Q: What surface of the target does the binder cover?

A: It covers a mostly helical face of a Falsigemmobacter mobilization protein, where leucine and isoleucine side chains lie beside exposed glycines and polar residues. Every structure and outcome here is computed, so the verdicts reflect a predicted interface and no laboratory measurement.

Q: The sequences are these.

Target: MAARSGSTKAKTKEIKFRVELDVLKEIDERQINAGYATRAAYLMASALSGVETDLNTIARHIGGLGHLCNDLLSALGDDRNAAVEEDIRRTVDEISKACLLITSSLQERS

Starting minibinder, 78 residues: RRFPDEQRVEKARSEADGRRRPPTVLIITTRDPRHARNYRRVFELGARLLRANGFRARVRVEVDERRREFRLELWIYQ

Predicted starting complex, target first:
Amino acid sequence: MAARSGSTKAKTKEIKFRVELDVLKEIDERQINAGYATRAAYLMASALSGVETDLNTIARHIGGLGHLCNDLLSALGDDRNAAVEEDIRRTVDEISKACLLITSSLQERS
Amino acid sequence: RRFPDEQRVEKARSEADGRRRPPTVLIITTRDPRHARNYRRVFELGARLLRANGFRARVRVEVDERRREFRLELWIYQ
């Protein structure tokens, strides 16, 4: 990491505040999950950008939707019988649920 | 014989000093070209929904012809 100490071109000020230890643990977990290299970078981005949307969960639901659609396509290629038709119905129901989860997760962000 | 499709969600690391959040990347790898076509379509739908909600999103597809592997990526920027 490049050090910033002694920069003659940038004016900086230090911000200090106290946090409870359990809150600090939560901040550090969120930093890592959000992919930031340092706590300071995470905190600054959060303050400037506002509330962070849980994009990891939304992405997982989109991936799950892809898998369900592939299951459906596979079932549609099989010879039809009552068991295959029930699998198709269940897969369509799961696809509908996945779409609702993605939509509601996106609406909660704002 | 087929392999199960592998799914990962990652944050793309950034050198930014905290002014931008790292993009979220959904990655699926498959050896089945029919699966890959469907994943691409679903990722394009997901990208459209994300754009409608204020996110920038891109779909990327890479093909390793020697291994016959398809890598599908959905990049989500905040």

How do they fit together?

A: The binder's first helix runs along target G66, N70 and L106, while its strands cover target L55 through G63. Each variant is compared with the parent, meaning the best design so far, and mutations always refer to the binder.

Q: What do L45W and N53Y, both in the first helix, do?

A: The variant scores above the starting design and becomes the parent. L45 has no steady contact, whereas W45 reaches target L65, C99 and I102. Y53 keeps the asparagine's contact with target L106 and adds packing and a hydrogen bond with Q107. Large aromatics plausibly suit this mostly hydrophobic stretch, though neither mutation is seen alone.

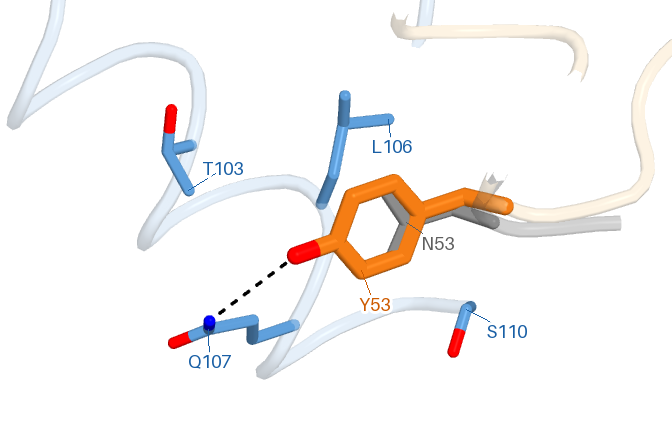
N53Y is shown near target L106 and Q107, with the old side chain gray, the new one orange and target residues blue. Throughout, dashed lines are the polar contacts of just the one model drawn; the text counts only contacts that most of the models share.

Q: And R21A in a loop, with N38D in the helix?

A: It is predicted to bind far more weakly. A21 gives up the arginine's contacts with target Y36, E52 and the G50 backbone. N38 hydrogen-bonds to target N70 and lies against L73, but D38 only grazes them. A charged carboxylate may be a poor substitute for the amide, although this pair cannot apportion the blame.

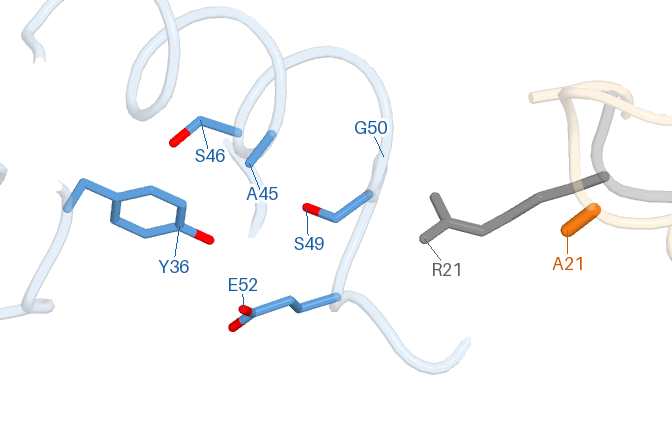
R21A is shown with target Y36, G50 and E52.

Q: How do K11Q and L26Y fare in the strands?

A: They score far below the parent. Q11 preserves the lysine's hydrogen bond to target N56. L26 sits against target A59, I62 and G63, whereas Y26 trades I62 for R60, and binder Q7 and V9 lose contacts nearby. That suggests the ring is too bulky for this spot.

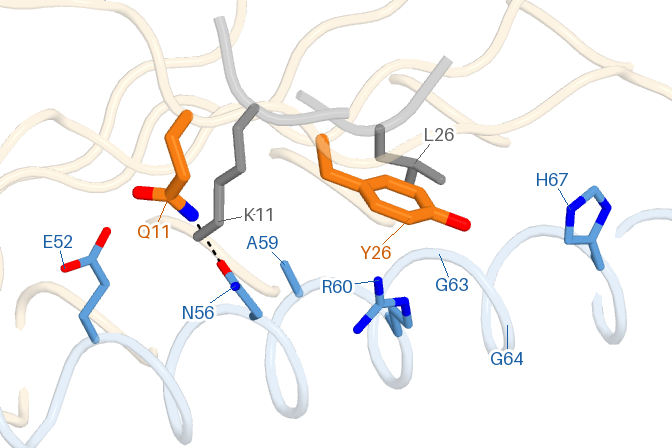
L26Y and K11Q are shown with target N56, A59, R60 and G63.

Q: What about S14P in a loop and L50I in the helix?

A: The predicted effect is negative. Serine and proline alike hardly reach target G35. L50 rests on target L106 in the parent, while I50 only brushes L106 and I62. Branching closer to the backbone may spoil that fit, but the proline could also contribute.

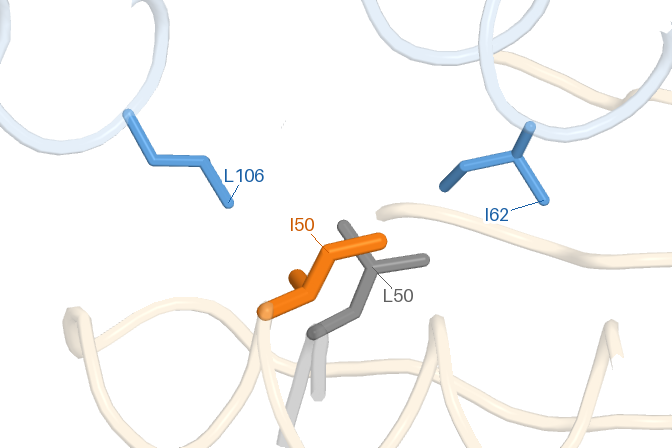
L50I is shown with target I62 and L106.

Q: What happens with V9Y, in the first strand?

A: It is expected to reduce affinity. Valine nestles against target N56, A59 and R60, while tyrosine finds no steady partner. Binder K11 also loses its hydrogen bond to target N56, and binder T24 gains one. The site seems to favor a compact side chain.

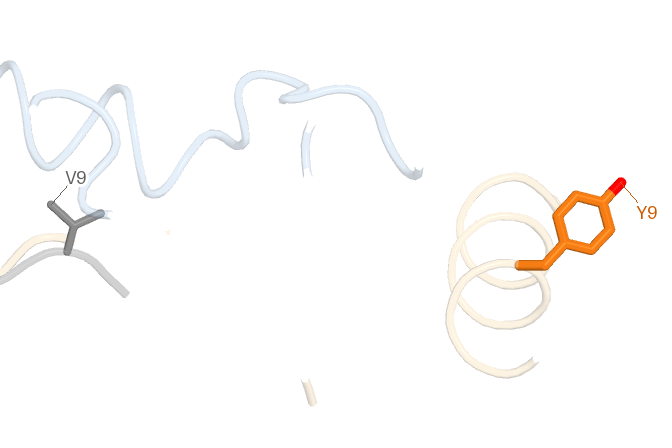
V9Y is shown with the old binder laid onto the new pose and no target residue close enough to draw.

Q: And R21M by itself?

A: This variant is predicted to bind more tightly and is carried forward. The contacts do not explain why, since M21 drops the arginine's interactions with target Y36, G50 and E52 without forming steady replacements. Those interactions appear dispensable, which casts more suspicion on N38D in the earlier pair.

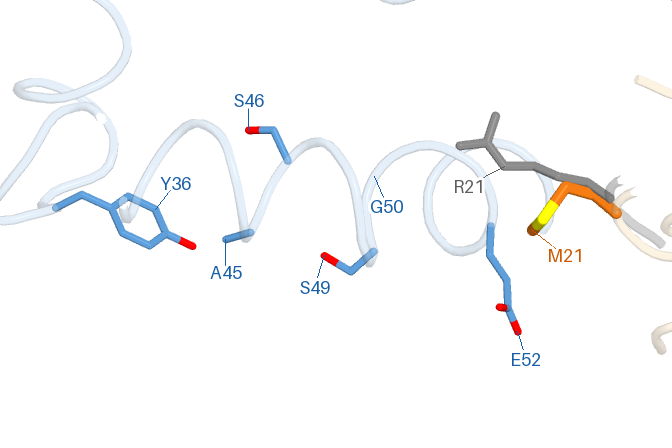
R21M is shown with target Y36, G50 and E52.

Q: What does N38Q do in the helix?

A: It scores far below the parent. Glutamine loses the hydrogen bond to target N70 and the packing on N70 and L73, and the binder shifts position. The amide is retained but sits one carbon farther out, so the asparagine's exact reach probably matters.

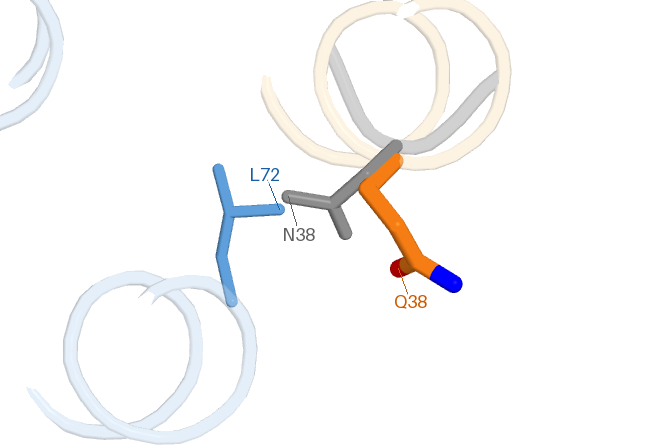
N38Q is shown near target L72, with the old binder laid onto the new pose.

Q: How about R41A with F43H, in the same helix?

A: Weaker binding is predicted. Neither arginine nor alanine at 41 makes steady contact. F43 leans on target I62 in the parent, and H43 does not. A smaller, more polar ring is probably a poorer partner for isoleucine, though R41A may play a part.

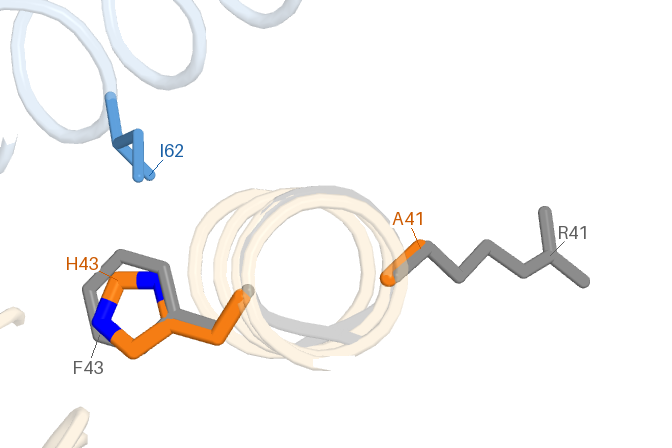
F43H and R41A are shown with target I62.

Q: What is the effect of Q7M, in the first strand?

A: The predicted effect is negative. In the parent, Q7 touches target G63 and hydrogen-bonds to H67. Methionine keeps only the G63 contact, so the lost bond is a likely cost in this setting.

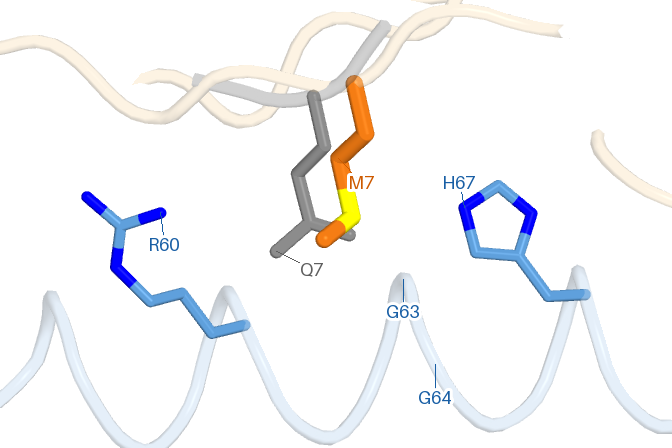
Q7M is shown with target G63 and H67.

Q: And H35D with N38S, about a helical turn apart?

A: The pair scores far below the parent, with no reliable placement on the target. H35 and N38 both engage target N70 in the parent, so disturbing them together may remove an anchor. The new contacts cannot be read with confidence.

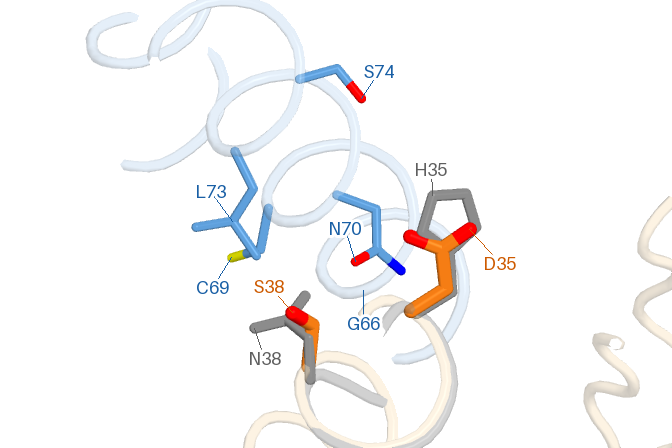
N38S and H35D are shown near target N70 and L73, with the variant laid onto the earlier design's pose.

Q: What does L26F do in the second strand?

A: It is expected to reduce affinity sharply. Like tyrosine, phenylalanine touches target A59, R60 and G63 but misses the leucine's partner I62. Binder Q7 again loses target G63, and binder V9 loses target A59. With no hydroxyl or second mutation involved, ring bulk is the likely problem.

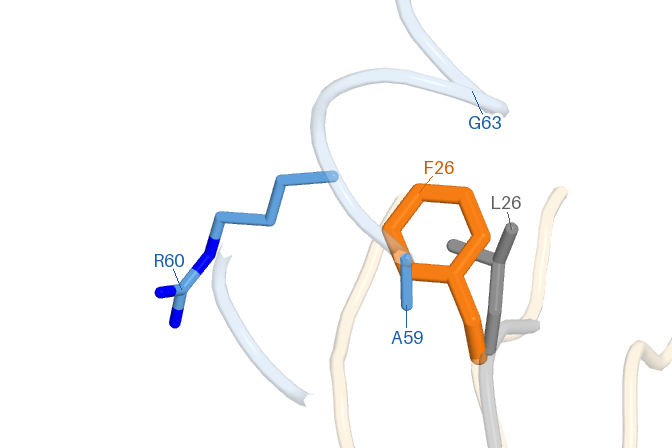
L26F is shown with target A59, R60 and G63, with the old binder laid onto the new pose.

Q: What about P4R, in the N-terminal loop, together with Q7M?

A: This variant scores above the parent and replaces it. P4 has no steady contact, but R4 lies along target H67 and forms a salt bridge with D71. M7 lacks the glutamine's hydrogen bond but now touches both target G63 and H67. Binder R2 gains a salt bridge to target D87, and binder D5 a backbone hydrogen bond to target H67. Since Q7M alone is unfavorable, P4R appears to drive the gain, perhaps by drawing the loop onto these acidic residues.

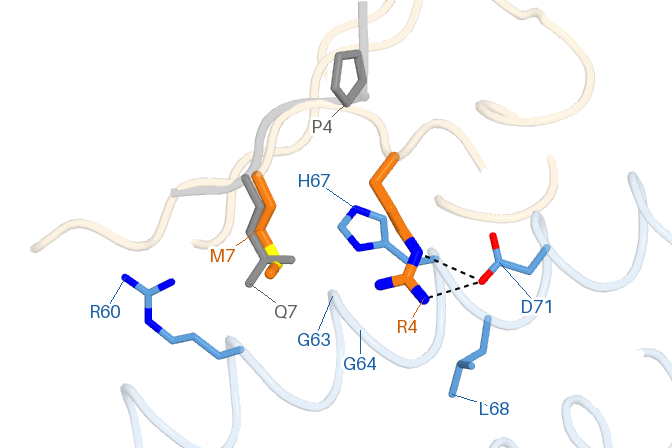
Q7M and P4R are shown with target G63, H67 and D71.

Q: And D5E in that loop, with I76V in the fourth strand?

A: They score far below the parent, and the binder has no dependable pose. In the parent, the D5 backbone bonds to target H67 and I76 covers target L55. Both changes are conservative, and the contacts cannot tell which is responsible.

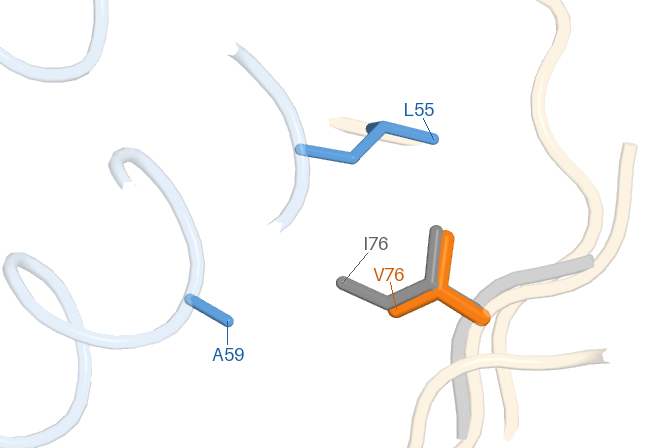
I76V is shown near target L55 and A59, with the variant laid onto the earlier design's pose.

Q: How do F3L in the loop and F43Y in the helix compare?

A: They score about level with the parent, which is retained. Position 3 has no steady contact either way, and Y43 meets target I62 just as phenylalanine does. Taken with F43H, this suggests a six-membered ring suits the position, with or without a hydroxyl.

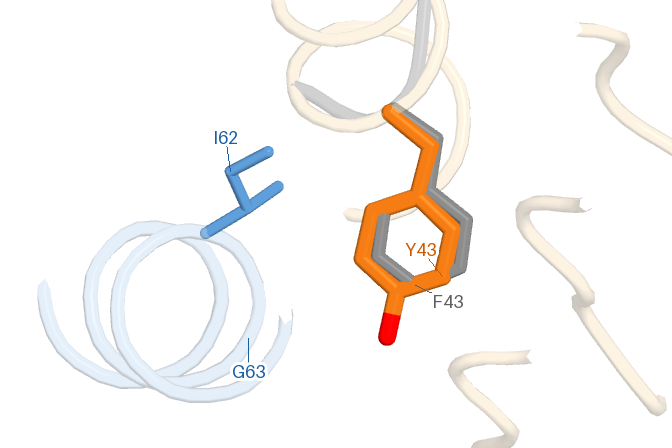
F43Y is shown with target I62 and G63, with the old binder laid onto the new pose.

Q: What about R2Y near the N-terminus, with V42I in the helix?

A: Much weaker binding is predicted. R2 lies against target D71 and forms a salt bridge with D87, whereas uncharged Y2 only skims D71. I42 keeps the valine's contacts with target L65, G66 and C69. The missing salt bridge is the visible loss, but crowding by the extra carbon at 42 remains possible.

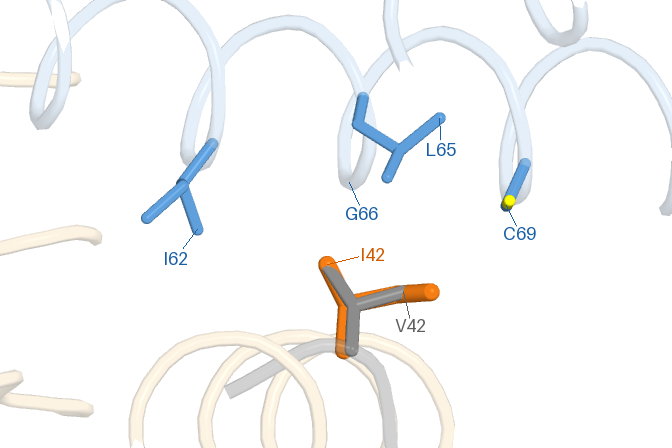
V42I is shown with target L65, G66 and C69.

Q: And D5S with I76Y?

A: The predicted effect is strongly negative, with no trustworthy pose. The parent's contacts with target H67 and L55 are again at stake. Because positions 5 and 76 change together in both variants, either could be the sensitive one.

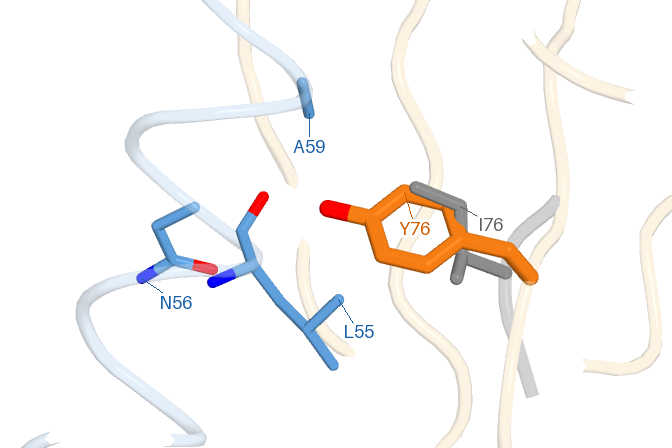
I76Y is shown near target L55, N56 and A59, with the variant laid onto the earlier design's pose.

Q: What does H35R do in the helix?

A: It scores far below the parent. Arginine keeps the histidine's packing and backbone hydrogen bond with target N70, yet the pose moves. Binder R2 loses contact with target D71, and binder L50 and F55 come off target L106. The longer, charged side chain may unsettle both ends of the interface.

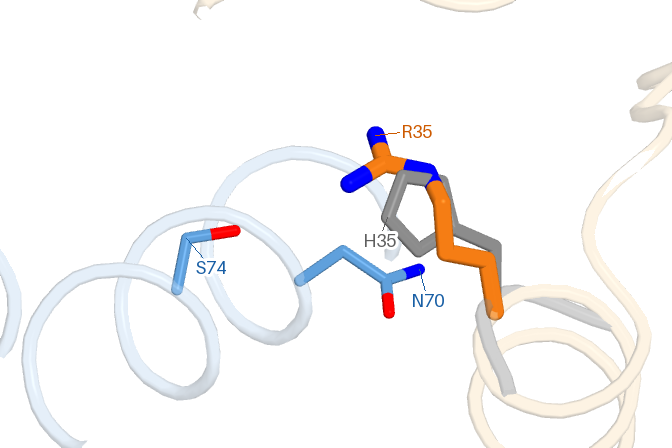
H35R is shown with target N70 and S74, with the old binder laid onto the new pose.

Q: Which design is best overall?

A: The one carrying P4R, Q7M, R21M, L45W and N53Y. It scores far above the starting design, and its interface is predicted with confidence.

Final sequence: RRFRDEMRVEKARSEADGRRMPPTVLIITTRDPRHARNYRRVFEWGARLLRAYGFRARVRVEVDERRREFRLELWIYQ

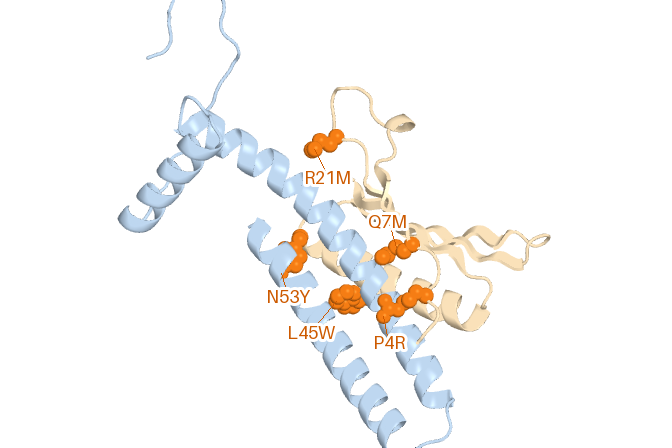
The final complex is shown with the target pale blue, the binder pale orange and side chains that differ from the start as orange spheres.

Q: What does this target want from a binder?

A: The predictions favor large hydrophobic side chains around target L65, I102 and L106, supplied by binder W45 and Y53 alongside L49, L50 and F55. Near target A59, I62 and G63, they favor compact aliphatic residues at binder positions 9 and 26, with phenylalanine or tyrosine at 43. Binder V42 covers target G66, and binder I76 covers target L55, though neither is varied alone.

At the polar end, they favor binder H35 and N38 against target N70, and arginines at binder positions 2 and 4 facing target D87 and D71. Methionine is preferred to arginine at 21, but at 7 it is favored only alongside R4. The changes to avoid, by these predictions, are aromatic rings at 9 or 26, replacing H35 or N38, and probably removing the charge at 2 or altering 5 and 76 together.